The binding site considered here, on bacterial methylglyoxal synthase, posed a mixed chemical problem. It combined nonpolar side chains, which can be shielded from water, with polar groups and exposed backbone at the ends of helices, whose hydrogen bonds to water are costly to lose unless replaced. The binder was a nanobody, numbered sequentially along its chain, as was the target. All structures and binding effects below were predicted by computation, and none is an experimental observation.

Target sequence: MIALIAHDKKKLDLALFVQKHADFFRLVPCVATYSTGQILRDKVGIQVEQVAHGPDGGDLIIGGRIAMGQVQAVIFFRDPLTAQPHEPDVSALLRVCDVHNIPLATNLGTAEAIVDWMKEQLGQE

Starting design: QVQLVESGGGVVQTGDSLMLSCTVSGHTSDIYALGWFRQTPRKQREFVAAILAPASKQIYGNSVKGRFTVSRDNAKNMVYLRMNSLKPEDTAVYFCAVMVPPKLPLKDPNNWDYWGQGTQVTVSS

Backbone model:
Amino acid sequence: MIALIAHDKKKLDLALFVQKHADFFRLVPCVATYSTGQILRDKVGIQVEQVAHGPDGGDLIIGGRIAMGQVQAVIFFRDPLTAQPHEPDVSALLRVCDVHNIPLATNLGTAEAIVDWMKEQLGQE
Amino acid sequence: QVQLVESGGGVVQTGDSLMLSCTVSGHTSDIYALGWFRQTPRKQREFVAAILAPASKQIYGNSVKGRFTVSRDNAKNMVYLRMNSLKPEDTAVYFCAVMVPPKLPLKDPNNWDYWGQGTQVTVSS
Repeated sequence: MIALIAHDKKKLDLALFVQKHADFFRLVPCVATYSTGQILRDKVGIQVEQVAHGPDGGDLIIGGRIAMGQVQAVIFFRDPLTAQPHEPDVSALLRVCDVHNIPLATNLGTAEAIVDWMKEQLGQE
Repeated sequence: QVQLVESGGGVVQTGDSLMLSCTVSGHTSDIYALGWFRQTPRKQREFVAAILAPASKQIYGNSVKGRFTVSRDNAKNMVYLRMNSLKPEDTAVYFCAVMVPPKLPLKDPNNWDYWGQGTQVTVSS
């Protein structure tokens, strides 16, 4: 599955990115933090599993899915200019991606590269 | 547990058409992909085609694109491979396969969980 996460100020940017690649995101299972998943359902119309809100442990739940080998890539549009009350959970998620060698995008440029790579792995040309 | 039985193989001439069928039984509700591989002696199994449960998306190997069509009938739990414009190079044992949890790349036979026994297709000059 692909994990989709955005901080509040980045949620629209993530929704536009997913909409641009909606045909791809309909072909793979997606998981998201609660508010991110809600926007993706409402604005883009993709199916997504919603877990808890990020501040309520949603990032840790996604980290657990990564550790269990269930996640093939993470797209996490972070707001680097706003302090987050759950920064230790965010740091833990980033570390788990590194430990398990999971492709991680924290910005649009990297997210485009990951999706192109995953399209090739799926056999789309 | 999923069980797969292929049928429809045989001997045909270059330029002919043939349709393979695969009956899929057992626990079928969580299937992500259904597909076809082929194998000649002393070679690895080659990806032929797949149909994904999401959107019924069809994926083809480069050597068969434009000539082969994969389809499924959910009511009958059947998957089909229609092979047109057959060539001697298409001679192989054809296997039906099922992928339950999504795994990439699709074209890697090690990512597929259940396999049929295979059916021989022989294309004469």

In the starting model, the binder's CDR2 residues L52, P54 and K57 gathered around target L27, whose backbone formed a hydrogen bond with Y32 of CDR1. Binder L52 also reached target L122, and binder I59 met target G123. In CDR3, P102 rested on target P29, while L104, P105 and L106 lay along the helix end bearing target Q121 and L122.

## Mutant 1: position 104

With L to I at position 104, the binder was predicted to underperform the starting design. The CDR3 leucine had lain against target Q121 and L122, but the mutant could not be placed reliably. Isoleucine branches closer to the backbone and may have fitted this version of the loop poorly. The edit was set aside.

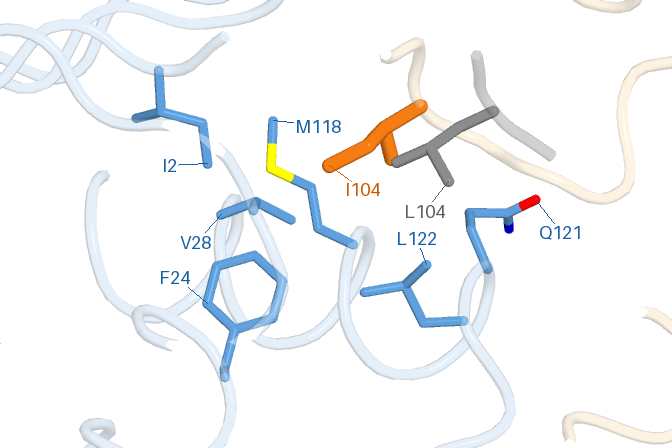
L to I at position 104 near target M118, Q121 and L122, with the old side chain gray, the new one orange and target residues blue. Here and below, any dashes link polar atoms that lie close in one sampled model; the discussion ignores those that don't recur across predictions.

## Mutant 2: positions 55 and 102

A to E at position 55 and P to Y at position 102, compared with the starting design, were predicted to enhance affinity. In CDR2, alanine had only grazed target L27, whereas glutamate lay against both R26 and L27, bringing a negative charge near the arginine. In CDR3, tyrosine retained the proline's contact with target P29 and added V28 and Q72. Binder L104 also gained target M118. Both longer side chains plausibly covered more surface, although their contributions could not be separated. Both were carried forward.

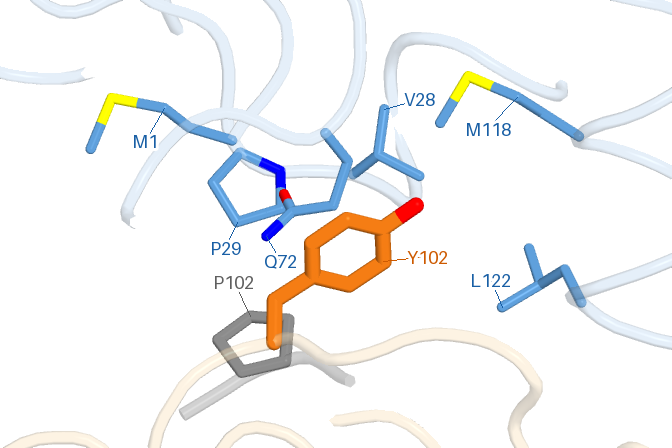
P to Y at position 102, with target V28, P29 and Q72 among the residues shown.

## Mutant 3: position 106

Given L to Y at position 106, the binder was expected to bind far less readily than the best design so far. The leucine had contacted target L122 and formed a backbone-to-backbone hydrogen bond with Q121. No dependable arrangement emerged for tyrosine, whose rigid ring may have been too bulky for so close an approach. Leucine was retained.

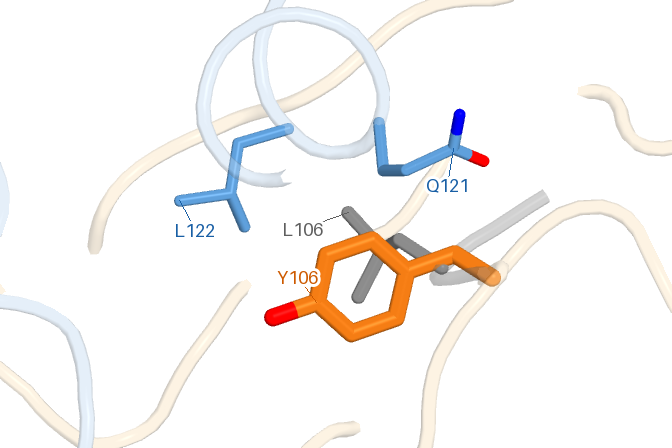
L to Y at position 106 beside target Q121 and L122.

## Mutant 4: position 55

Next to the best design so far, the mutant with E to V at position 55 was predicted to bind much worse. Glutamate had spanned target R26 and L27, while the valine mutant's placement was uncertain. Short, branched and uncharged, valine was probably a poor partner for the arginine, so glutamate stayed.

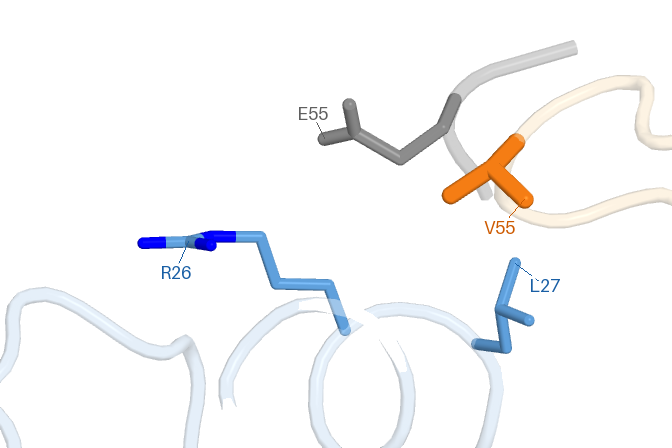
E to V at position 55 beside target R26 and L27.

## Mutant 5: positions 57 and 106

With K to R at position 57 and L to V at position 106, the modelled binder fell far short of the best design so far. The lysine had rested against target L27 and the leucine against L122, but the mutant yielded no trustworthy complex. Either the broader charged group or the shorter nonpolar side chain could have been responsible. Neither was kept.

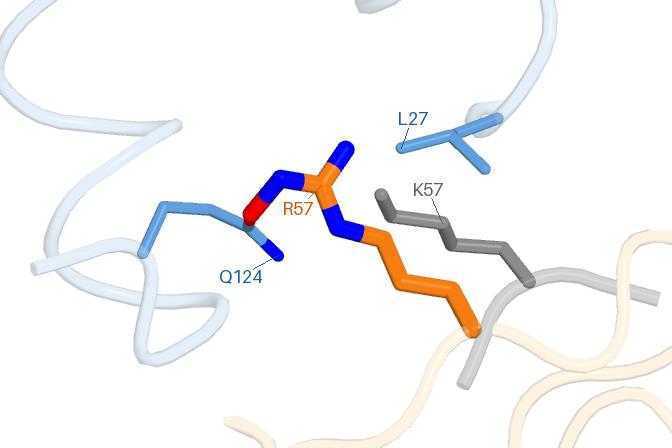
K to R at position 57 near target L27 and Q124.

## Mutant 6: position 104

L to I at position 104, compared with the best design so far, was predicted to enhance affinity. Leucine had touched target M118, Q121 and L122; isoleucine kept Q121 and exchanged the others for Q72 and W117, whose ring offers a broad nonpolar face. The same edit had fared worse in mutant 1, so its value depended on E55, Y102 or both. The nearby binder Y102, which also met target Q72, may have helped to seat it. Isoleucine was adopted.

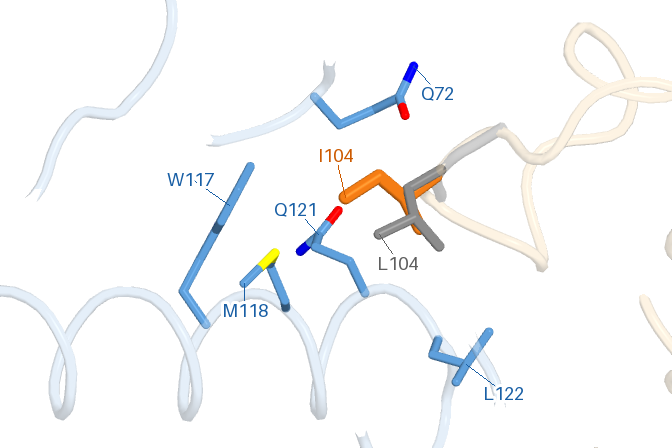
L to I at position 104 among target Q72, W117, M118, Q121 and L122.

## Mutant 7: position 106

Carrying L to I at position 106, the binder was expected to bind about as well as before. Isoleucine preserved both the backbone hydrogen bond with target Q121 and the contact with L122, suggesting that an aliphatic side chain of equal size sufficed. Without a clear gain, leucine remained.

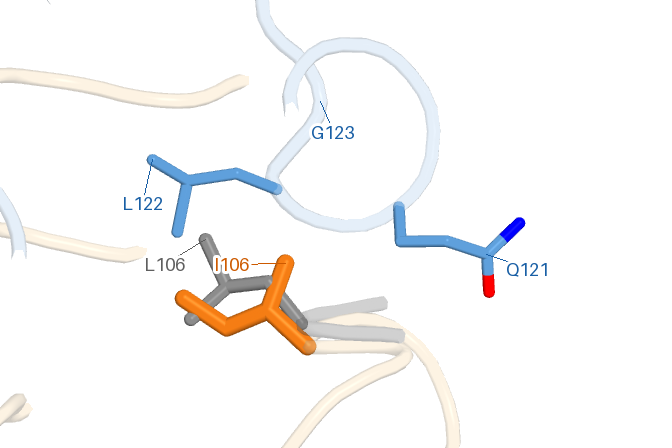
L to I at position 106 alongside target Q121, L122 and G123.

## Mutant 8: positions 104 and 106

Next to the best design so far, the mutant with I to A at position 104 and L to A at position 106 had much weaker predicted binding. The original side chains had together covered target Q72, W117, Q121 and L122, and without them no binding geometry was well supported. Methyl groups probably buried too little surface, though neither edit was tested alone. Both were discarded.

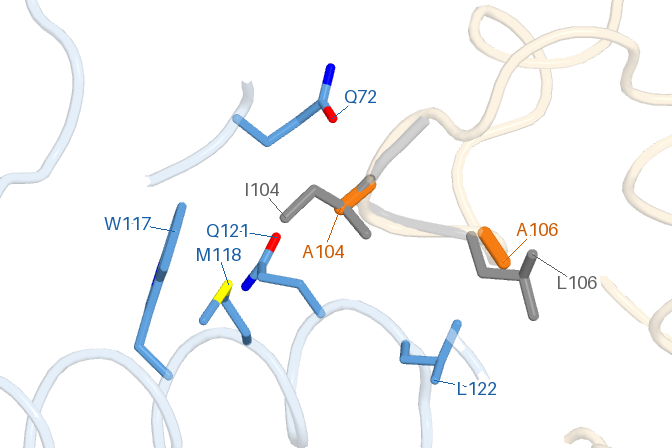
I to A at position 104 and L to A at position 106, laid onto the earlier design's pose near target W117, Q121 and L122.

## Mutant 9: positions 54 and 107

With P to R at position 54 and K to R at position 107, the binder was predicted to outperform the best design so far. Proline had reached only target L27, whereas arginine extended along L27, V28 and P29 and hydrogen-bonded to the V28 backbone. Its long stem and polar tip seemed well matched to this stretch. Binder Y32 also gained target P29, and binder L52 gained L27. At position 107, lysine had brushed target G123 and arginine made no lasting contact. The contacts pointed to position 54, but the edits were not separated, and both were carried forward.

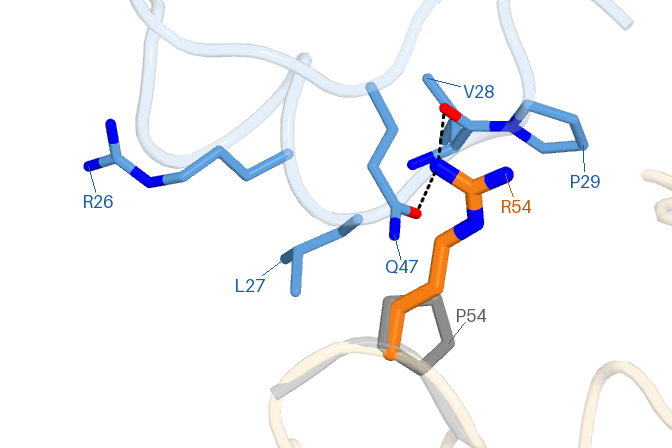
P to R at position 54 near target L27, V28 and P29.

## Mutant 10: positions 105 and 106

P to G at position 105 and L to I at position 106, compared with the best design so far, were predicted to reduce affinity sharply. Proline had rested on target Q121, which glycine scarcely reached. Isoleucine still met target L122 but lacked the backbone bond to Q121. The binder shifted, with Y102 leaving target V28 for M1 and Q70, and Y32 losing its bond to target L27. Since isoleucine had been tolerated in mutant 7, glycine was the likelier cause. Neither edit was retained.

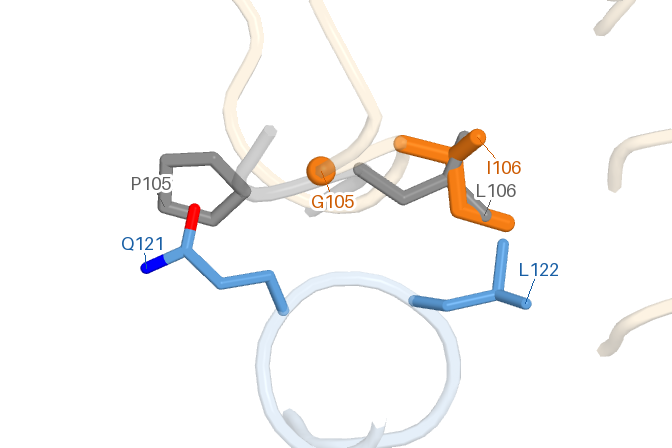
P to G at position 105 and L to I at position 106 beside target Q121 and L122.

## Mutant 11: positions 100 and 110

Given V to P at position 100 and N to D at position 110, the binder was expected to bind less readily than the best design so far. Neither CDR3 position held a persistent target contact before or after, so the contacts did not explain the decline. The pair was dropped.

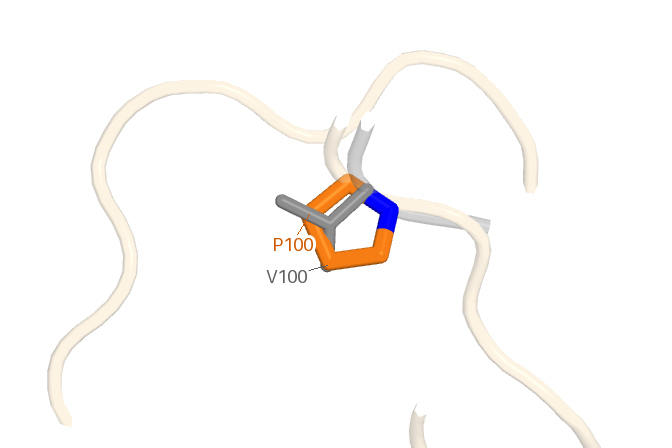
V to P at position 100, with no target residue close enough to be drawn.

## Mutant 12: positions 32 and 106

Next to the best design so far, the mutant with Y to T at position 32 and L to F at position 106 was predicted to bind far worse, and its orientation was unresolved. Threonine was probably too short to replace tyrosine at target P29 and the L27 backbone. Phenylalanine placed a ring where leucine had met target L122, as tyrosine had in mutant 3. Either could have accounted for the loss, and neither was kept.

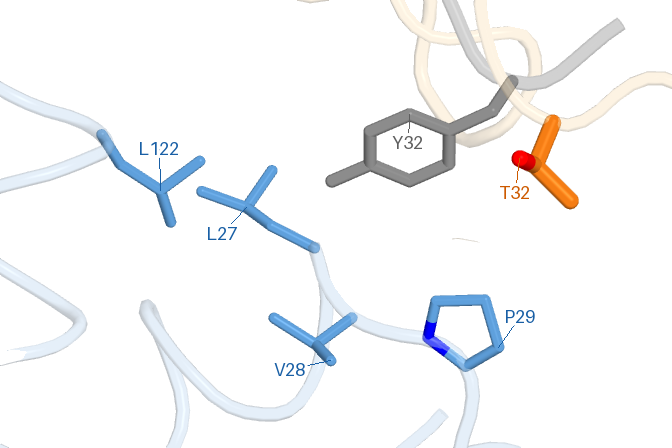
Y to T at position 32 near target L27, V28 and P29.

## Mutant 13: positions 54 and 104

With R to S at position 54 and I to V at position 104, the binder greatly underperformed the best design so far in the prediction. Serine sustained none of the arginine's contacts with target L27, V28 and P29. Valine kept target Q72 and W117 and formed a backbone hydrogen bond to Q72, but lost Q121. Binder Y32, L52 and E55 also lost contacts, although Y102 gained target M118. Shortening both side chains apparently loosened the interface, and the longer pair stayed.

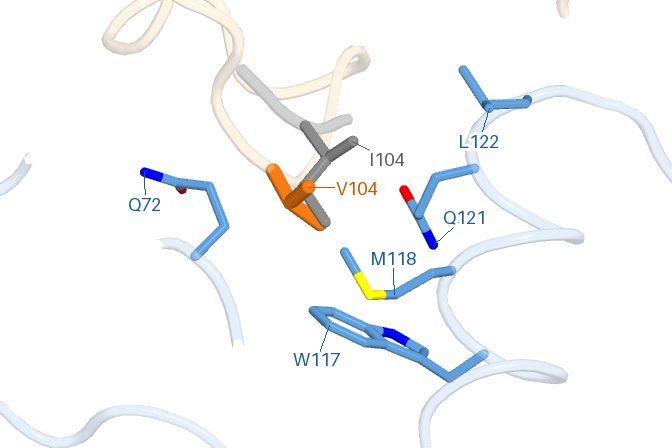
I to V at position 104 among target Q72, W117 and Q121.

## Mutant 14: position 105

P to G at position 105, compared with the best design so far, was predicted to reduce affinity greatly. As in mutant 10, contact with target Q121 became marginal, binder Y32 lost its bond to target L27, and binder Y102 reached target M1 and Q70. Binder L52 and R54 also lost contacts. Such distant effects from a single edit suggested that proline's rigid ring held CDR3 in register. Proline was retained.

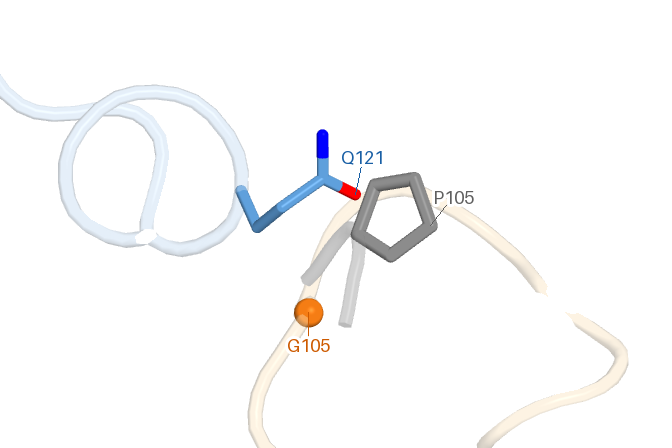
P to G at position 105 beside target Q121.

## Mutant 15: positions 52 and 102

Carrying L to Y at position 52 and Y to W at position 102, the binder was expected to bind much less readily than the best design so far. Leucine had bridged target L27 and L122, and tyrosine had covered V28, P29 and Q72. The mutant settled into no credible complex, perhaps because one or both larger rings crowded the interface. Neither edit was adopted.

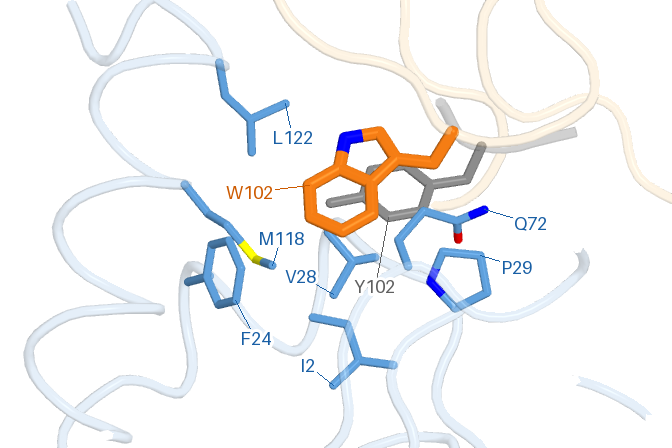
Y to W at position 102 among target residues including V28, P29 and Q72.

## The resulting design

Mutant 9 was the best overall, with far stronger predicted binding than the start and a moderately confident interface. It carried P to R at position 54, A to E at 55, P to Y at 102, L to I at 104 and K to R at 107.

Final design: QVQLVESGGGVVQTGDSLMLSCTVSGHTSDIYALGWFRQTPRKQREFVAAILARESKQIYGNSVKGRFTVSRDNAKNMVYLRMNSLKPEDTAVYFCAVMVPYKIPLRDPNNWDYWGQGTQVTVSS

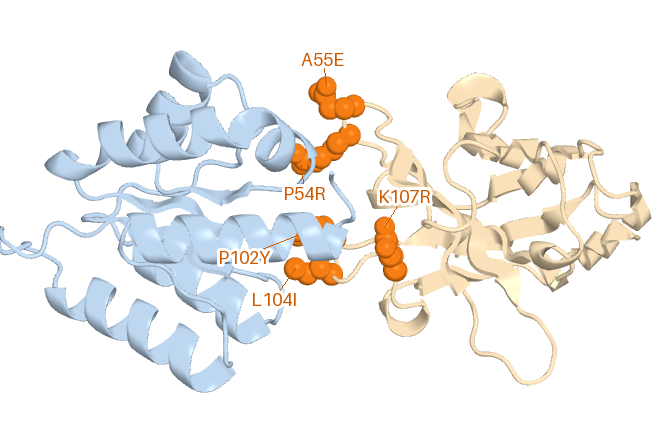
The final complex, with the target pale blue, the binder pale orange and side chains differing from the start as orange spheres.

The predictions favored a binder that engaged two neighboring patches. Along target R26 to P29, they favored long side chains with polar ends: binder Y32 and R54 hydrogen-bonding to backbone, E55 beside the target arginine, K57 against L27, and Y102 covering V28, P29 and Q72. Around target W117, Q121 and L122, they favored medium-sized aliphatic residues: isoleucine at binder position 104 once E55 and Y102 were present, and leucine or isoleucine at 106, with a rigid proline between them. Binder L52 linked the patches.

The clearest edits to avoid were valine at position 55, glycine at 105 and tyrosine at 106. Shortening side chains at 32, 54, 104 or 106 and enlarging those at 52 or 102 were also disfavored, although that evidence came only from paired edits.